# Mutating a Minibinder Against a KaiB Family Protein

The target, a circadian clock KaiB family protein from Chromatiaceae: MERIHSESSVVQELVIQLYIAGDSEQNQAVCQRVSEFIEAALRAPYRLDIIDVLDQPDLADLAHVLVTPTLVVRTADSERRLVGDLSDAVRFQFVLSTVGMGEE

The starting binder, a 73-residue minibinder: SRLTRKEVIEILRALVRLLFRTYKAIKRSDISEETRERLRRLAYEIADLIEELNEEYGFFIYRDSIPEEYRRQ

The predicted pose of the binder on its target:
């Protein structure tokens, strides 16, 4: 199920994908925390997609995601990932601040 | 002769991929209850094996990717 948080009508903005496994209370808290971290860190348009790997395993395969939760942050040219523990705001901000620096 | 660390990780990755698809298949409306129950048993066995390999080889990976009802509590 795809969720768009702050749409500006055309998808040419930062794309953030959060991969989870199931709809547990723990995963609902992860989704809420990630949304809060993004809003604290970003003022620019972005799209947040929530992907449940149990519902869409082919998308997980295409993204090479086996560990959940996994956050993938993407621009037109680059990609960064945060894998596993998404509770650390400092690591989260680092990932958002370094996407697009020319590293895969 | 033990499996290498690389071999164990490869097996774990395959088990996780199979678990995701097994879990999705359990939800289909167009399978018999006999097939659904067989798939549930398979999912439990896959989850158990992920846990057993982690314990035997000192890994702690992919545990959060196991659906909650199939995790060891």
């Amino acid at each position: 199920m795809e969720r768009i948080h702050s749409e500006s009508s055309v998808v040419q903005e930062l794309v953030i994908q959060l991969y989870i496994a199931g709809d547990s209370e723990q995963n609902q808290a992860v989704c809420q925390r990630v949304s809060e971290f993004i809003e604290a860190a970003l003022r620019a348009p972005y799209r947040l997609d929530i992907i449940d790997v149990l519902d869409q395993p082919d998308l997980a395969d295409l993204a090479h995601v086996l560990v959940t939760p996994t956050l993938v942050v993407r621009t037109a040219d680059s990609e960064r990932r945060l894998v596993g523990d998404l509770s650390d705001a400092v690591r989260f901000q680092f990932v958002l601040s370094t996407v697009g620096m020319g590293e895969e | 002769s033990r499996l290498t660390r690389k071999e164990v990780i490869e097996i774990l990755r395959a088990l996780v991929r199979l678990l995701f698809r097994t879990y999705k298949a359990i939800k289909r409306s167009d399978i018999s209850e006999e097939t659904r129950e067989r798939l549930r048993r398979l999912a439990y066995e896959i989850a158990d094996l992920i846990e057993e390999l982690n314990e035997e080889y000192g890994f702690f990976i992919y545990r959060d990717s196991i659906p909650e009802e199939y995790r060891r509590q």

The site on the target combined a hydrophobic patch (Val53, Leu54, Pro57, Leu66 and Val67), the acidic Asp55, Asp58 and Asp61, and the polar Thr68. The binder met it mainly with its first and third helices.

All structures and binding changes described here were computed, and none was measured. Each candidate was built from the template, the best design up to that point. Mutated residues always belong to the binder, and their contact partners to the target.

## Arginine 17 to lysine and isoleucine 61 to lysine

In the first helix, Arg17 formed a salt bridge with Asp61 and rested on Leu66, while Ile61, in the third, had no steady partner. The predicted effect of making both lysine was much stronger binding, and this candidate became the template.

Lys17 kept Leu66 but lost the salt bridge, and Lys61 reached Val67. Lysine's long hydrocarbon stem may have extended the packing, although neither mutation could be credited alone.

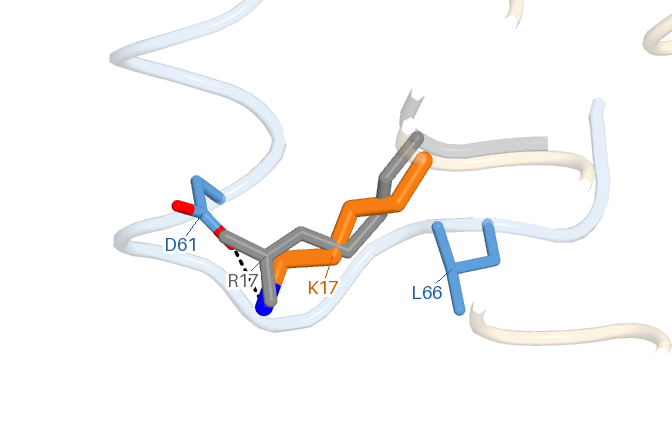
Arginine 17 to lysine beside the target's Asp61 and Leu66, with the old side chain gray, the new one orange and target residues blue. The close-ups each come from a single predicted structure, whose polar contacts are dashed; the text goes by what most predictions agree on, which may be fewer bonds.

## Phenylalanine 20 to tryptophan and tyrosine 23 to glutamine

Phe20 lay against Val53, Leu54 and Leu66, and Tyr23, also in the first helix, against Leu54. The modelled affinity conferred by this pair trailed the template's.

Trp20 additionally reached Ala60, Val65 and Thr68, and Gln23 still met Leu54, but the binder's Ser65 lost a hydrogen bond to Thr68. The larger ring may have disturbed that bond, or glutamine may have covered Leu54 less well.

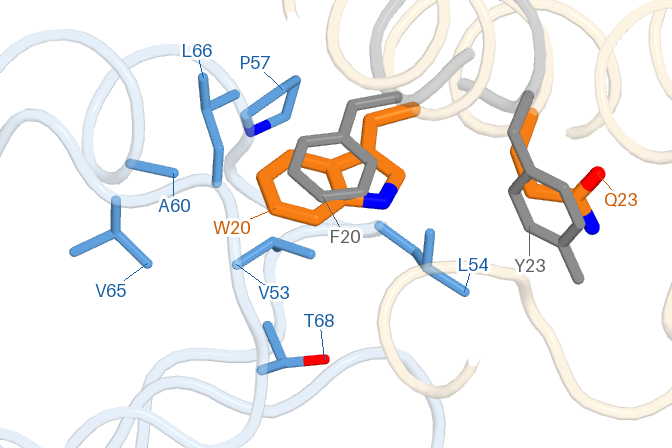
Phenylalanine 20 to tryptophan and tyrosine 23 to glutamine, near the target's Val53, Leu54, Leu66 and Thr68.

## Lysine 61 to glutamine

Lys61 leaned on Val67. Its glutamine variant was predicted to be the stronger binder and became the template.

Gln61 touched the same valine, so contacts did not explain the gain. A neutral amide may have been easier to accommodate there than a charge.

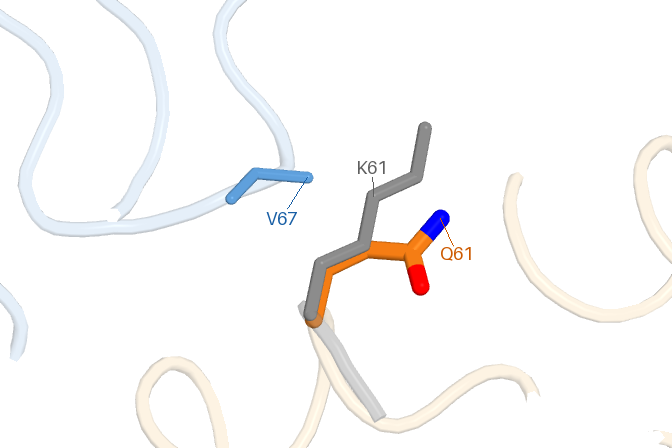
Lysine 61 to glutamine beside the target's Val67.

## Arginine 21 to asparagine

Arg21, in the first helix, packed against Pro57 and Asp58 and formed salt bridges with Asp58 and Asp61. Once asparagine was introduced, predicted binding became far weaker.

The binder could no longer be placed reliably. Short and neutral, asparagine presumably lacked both the reach and the charge for these aspartates.

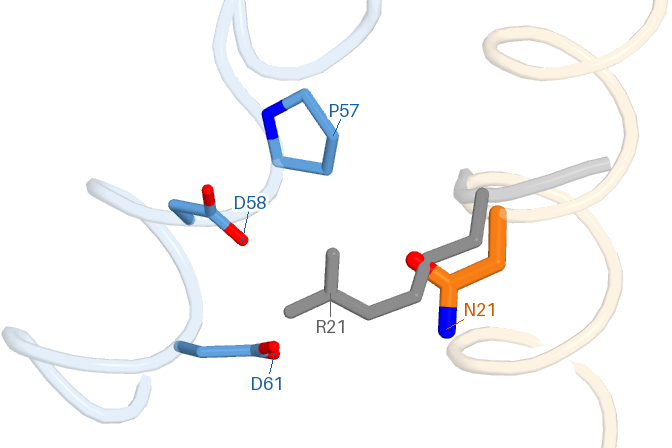
Arginine 21 to asparagine, laid onto the template's pose near the target's Pro57, Asp58 and Asp61.

## Valine 16 to threonine and aspartate 64 to glutamate

Val16, in the first helix, touched Leu66. Asp64, in the third, hydrogen-bonded to Gln26 and, through its backbone, to Thr68. In the model, the double mutant seemed to bind far less strongly than the template.

No dependable pose emerged. A hydroxyl beside Leu66 or a longer acid at position 64 could each have been responsible.

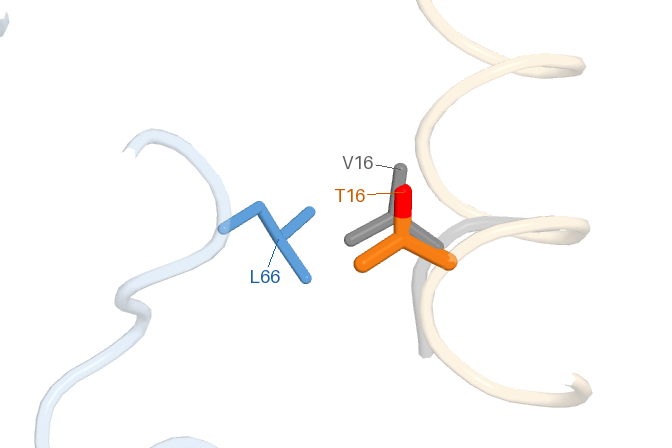
Valine 16 to threonine, laid onto the template's pose beside the target's Leu66.

## Lysine 17 to tryptophan and lysine 24 to leucine

Lys17 rested on Leu66, while Lys24, further along the helix, lay on Pro57 and hydrogen-bonded to the Asp55 backbone. The expected effect of the mutations was much weaker binding.

The binder's placement became uncertain. Leucine's side chain cannot donate a hydrogen bond, and both mutations removed positive charge near an acidic surface, which probably hurt.

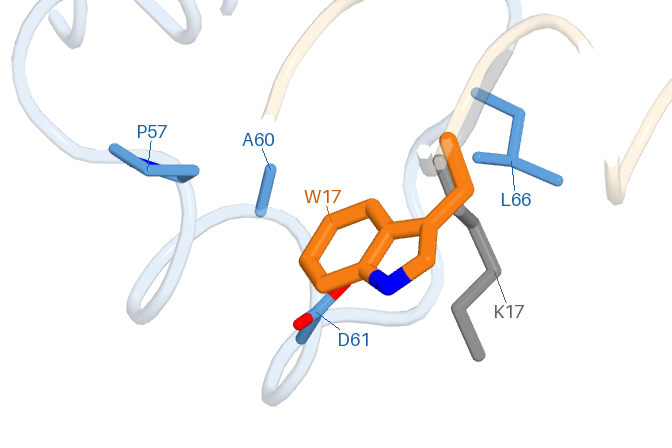
Lysine 17 to tryptophan, laid onto the template's pose near the target's Pro57, Ala60, Asp61 and Leu66.

## Phenylalanine 60 to glycine and aspartate 64 to asparagine

Phe60, in the third helix, made no lasting target contact, whereas Asp64 bonded to Gln26 and Thr68. The computed affinity conferred by this pair exceeded the template's, and both mutations were carried forward.

Gly60 likewise stayed clear of the target. Asn64 kept the backbone bond to Thr68 but lost Gln26, and the binder's Lys24 gained packing on Asp55. Shedding a negative charge may have suited this acidic target, though the glycine could also have contributed.

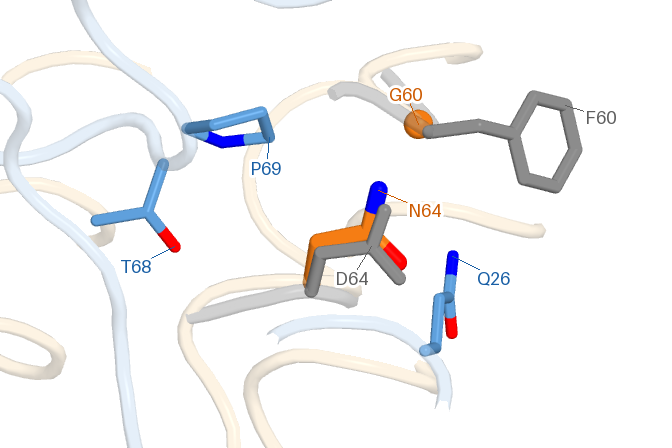
Aspartate 64 to asparagine and phenylalanine 60 to glycine, with the target's Gln26, Thr68 and Pro69.

## Glutamine 61 to leucine and serine 65 to histidine

Gln61 touched Val67. Ser65, in the same helix, hydrogen-bonded to the backbone of Leu66 and Thr68 and to the Thr68 side chain. The resulting variant was predicted to be by far the weaker binder.

Its pose was unreliable. Histidine was probably too large to reproduce serine's close bonds, although leucine's part remained unknown.

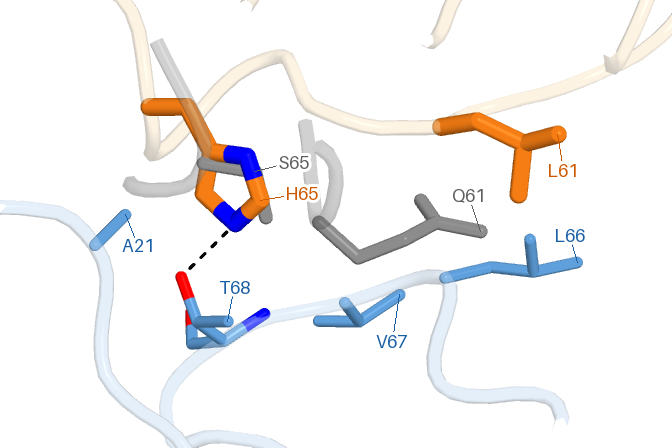
Serine 65 to histidine and glutamine 61 to leucine, near the target's Leu66, Val67 and Thr68.

## Phenylalanine 20 to tryptophan and serine 65 to tyrosine

Phe20 now touched Val53, Leu54, Ala60 and Leu66, and Ser65 bonded to Leu66 and Thr68. Once both were enlarged, modelled binding became much weaker.

No convincing arrangement was found. Trp20 had been compatible with a defined pose in an earlier candidate, so suspicion fell mainly on crowding by Tyr65.

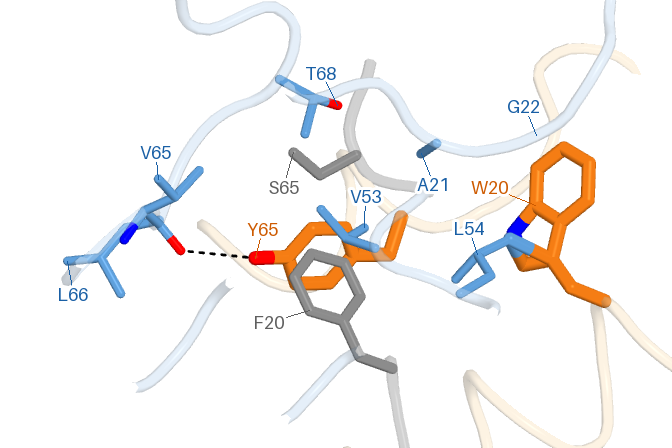
Serine 65 to tyrosine and phenylalanine 20 to tryptophan, near the target's Val53, Leu54, Leu66 and Thr68.

## Tyrosine 23 to tryptophan and lysine 27 to tyrosine

Tyr23 covered Leu54, and Lys27, a helical turn away, formed a salt bridge with Asp55. This candidate appeared, by prediction, to bind far less strongly than the template.

Trp23 still met Leu54, but Tyr27 found no steady partner. The binder's Lys24 took up a salt bridge with Asp55, which apparently could not offset the lost lysine or the altered ring.

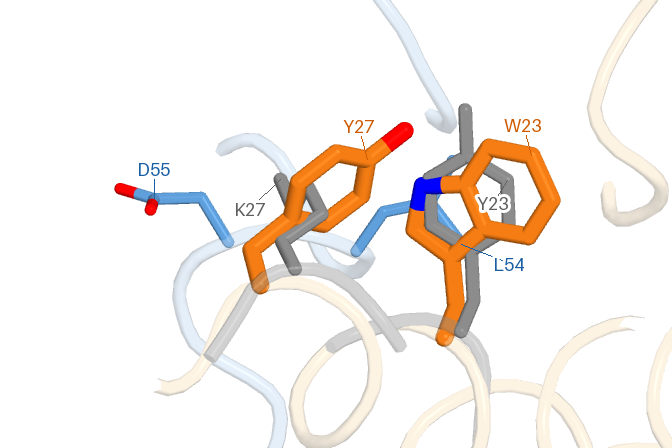
Tyrosine 23 to tryptophan and lysine 27 to tyrosine, beside the target's Leu54 and Asp55.

## Tyrosine 23 to histidine

Here the Tyr23 contact with Leu54 was probed alone. The predicted effect of histidine was weaker binding.

His23 retained Leu54, but the binder's Phe20 lost Ala60. The smaller, more polar ring may have seated the helix less well.

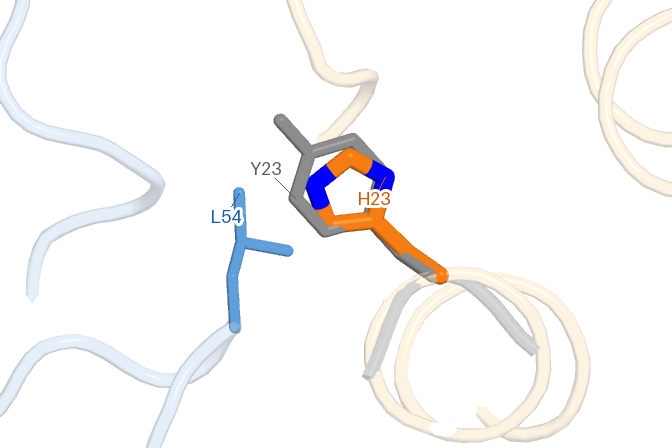
Tyrosine 23 to histidine beside the target's Leu54.

## Arginine 21 to asparagine and glutamine 61 to leucine

Arg21 engaged Pro57, Asp58 and Asp61, and Gln61 met Val67. The expected affinity of the double mutant fell far behind the template's.

The pose was again uncertain. Asn21 had done as much alone, so this candidate revealed little about Leu61.

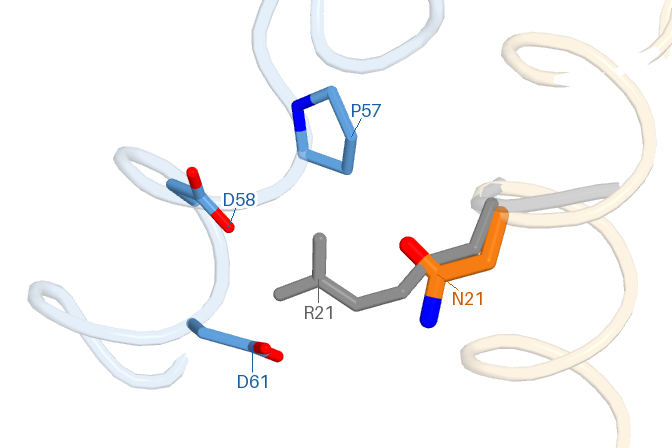
Arginine 21 to asparagine, laid onto the template's pose by the target's Pro57, Asp58 and Asp61.

## Lysine 17 to tryptophan and arginine 71 to valine

Lys17 lay on Leu66, while Arg71, in the terminal loop, only grazed Gln26. The variant was computed to be the much weaker binder.

It had no trustworthy pose. Both Trp17 candidates fared this way, suggesting that the bulky ring fitted poorly, although it was never tested alone.

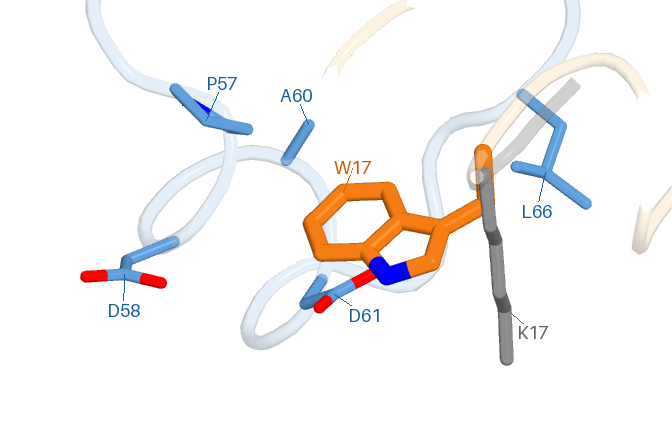
Lysine 17 to tryptophan, laid onto the template's pose near the target's Asp58, Asp61 and Leu66.

## Phenylalanine 20 to leucine and arginine 71 to tyrosine

Phe20 sat amid Val53, Leu54, Ala60 and Leu66, and Arg71 brushed Gln26. Once these mutations were introduced, predicted binding became far looser.

The binder's position was unresolved. Leucine may have underfilled the hydrophobic patch, but a cost from losing Arg71 could not be excluded.

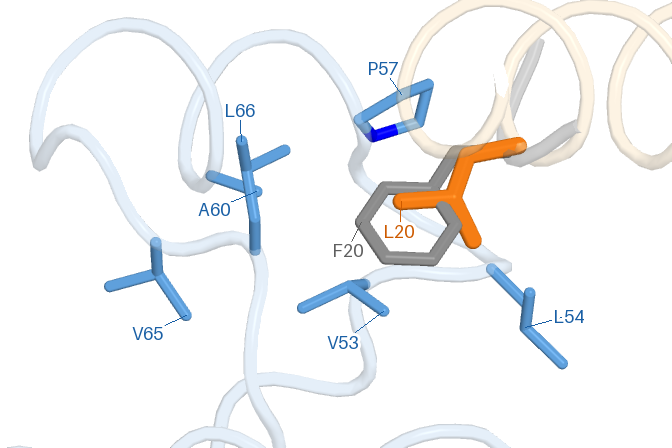
Phenylalanine 20 to leucine, laid onto the template's pose among the target's Val53, Leu54, Ala60 and Leu66.

## Valine 16 to serine and asparagine 64 to alanine

Val16 touched Leu66, and the Asn64 backbone bonded to Thr68. The modelled variant seemed to bind much less strongly than the template.

No firm pose remained. Because alanine can still make a backbone bond, the loss of hydrophobic packing at position 16 was the likelier cause, consistent with the threonine candidate.

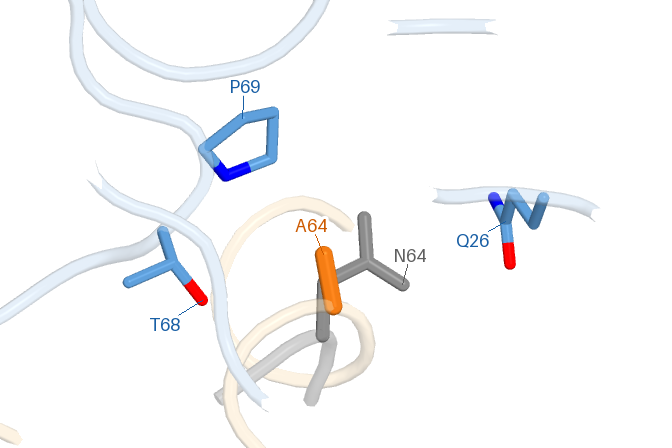
Asparagine 64 to alanine, with the target's Gln26, Thr68 and Pro69.

## Tyrosine 62 to valine

Tyr62, in the third helix, spanned Leu66 and Val67. The computed effect of valine was much weaker binding.

Val62 lost Leu66 and scarcely reached Val67, while the binder's Gln61 picked up Gly84. Valine was probably too short to cover what the ring had.

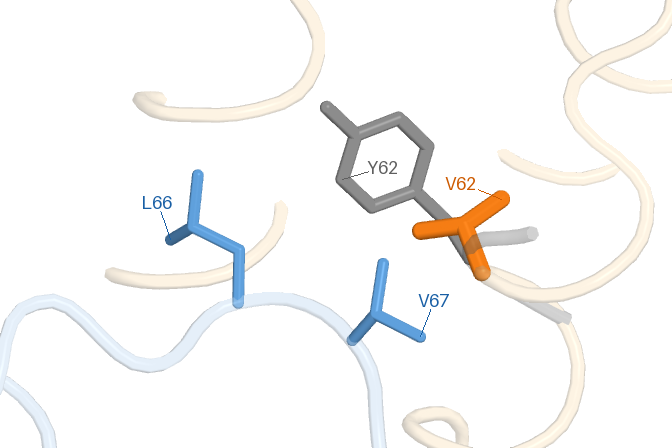
Tyrosine 62 to valine beside the target's Leu66 and Val67.

## Proline 67 to methionine

Pro67, in the loop after the third helix, rested on Leu54. The predicted affinity conferred by methionine trailed the template's by a wide margin.

The complex could not be modelled with confidence. Proline's rigid ring may have held the loop in shape, which flexible methionine could not do.

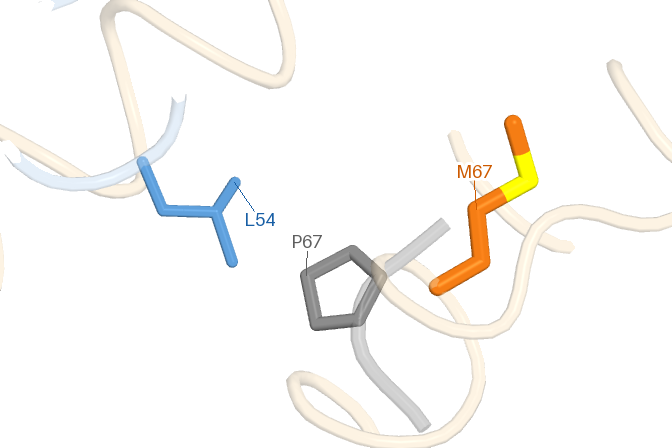
Proline 67 to methionine, laid onto the template's pose beside the target's Leu54.

## The final design

The best design carried arginine 17 to lysine, phenylalanine 60 to glycine, isoleucine 61 to glutamine and aspartate 64 to asparagine. It was predicted to bind far more strongly than the starting binder, with a confidently modelled interface.

Its sequence: SRLTRKEVIEILRALVKLLFRTYKAIKRSDISEETRERLRRLAYEIADLIEELNEEYGFGQYRNSIPEEYRRQ

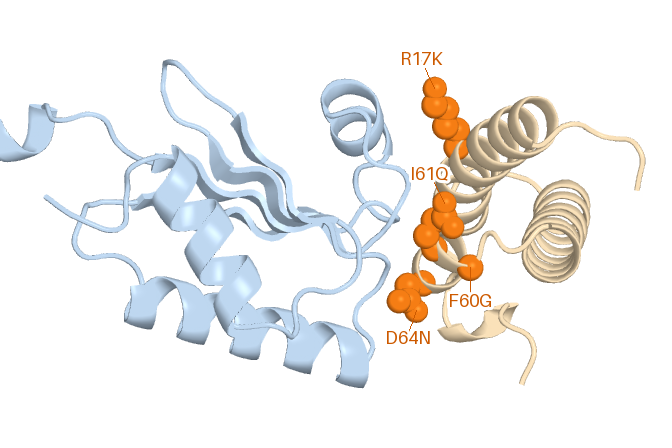
The final complex, with the target pale blue, the binder pale orange and side chains that differ from the start as orange spheres.

## What the target wants from a binder

The predictions favored close cover of the target's Leu54, Leu66 and Val67. On the binder, this meant aromatic Phe20, Tyr23 and Tyr62, nonpolar Val16, rigid Pro67 and the long stems of Arg13 and Lys17. They also favored positive side chains facing the target's aspartates: Arg21 toward Asp58 and Asp61, and Lys24 and Lys27 toward Asp55. Along the target's Leu66 to Thr68 loop, the preferred binder residues were the small, hydrogen-bonding Ser65 and the neutral amides Gln61 and Asn64, the latter accompanied by Gly60.

Single mutations argued against a short, neutral residue at binder position 21, histidine at 23, valine at 62 and methionine at 67. Paired mutations, with less certainty, argued against bulky rings at 17 and 65, polar residues at 16, resizing Phe20 and removing Lys24 or Lys27.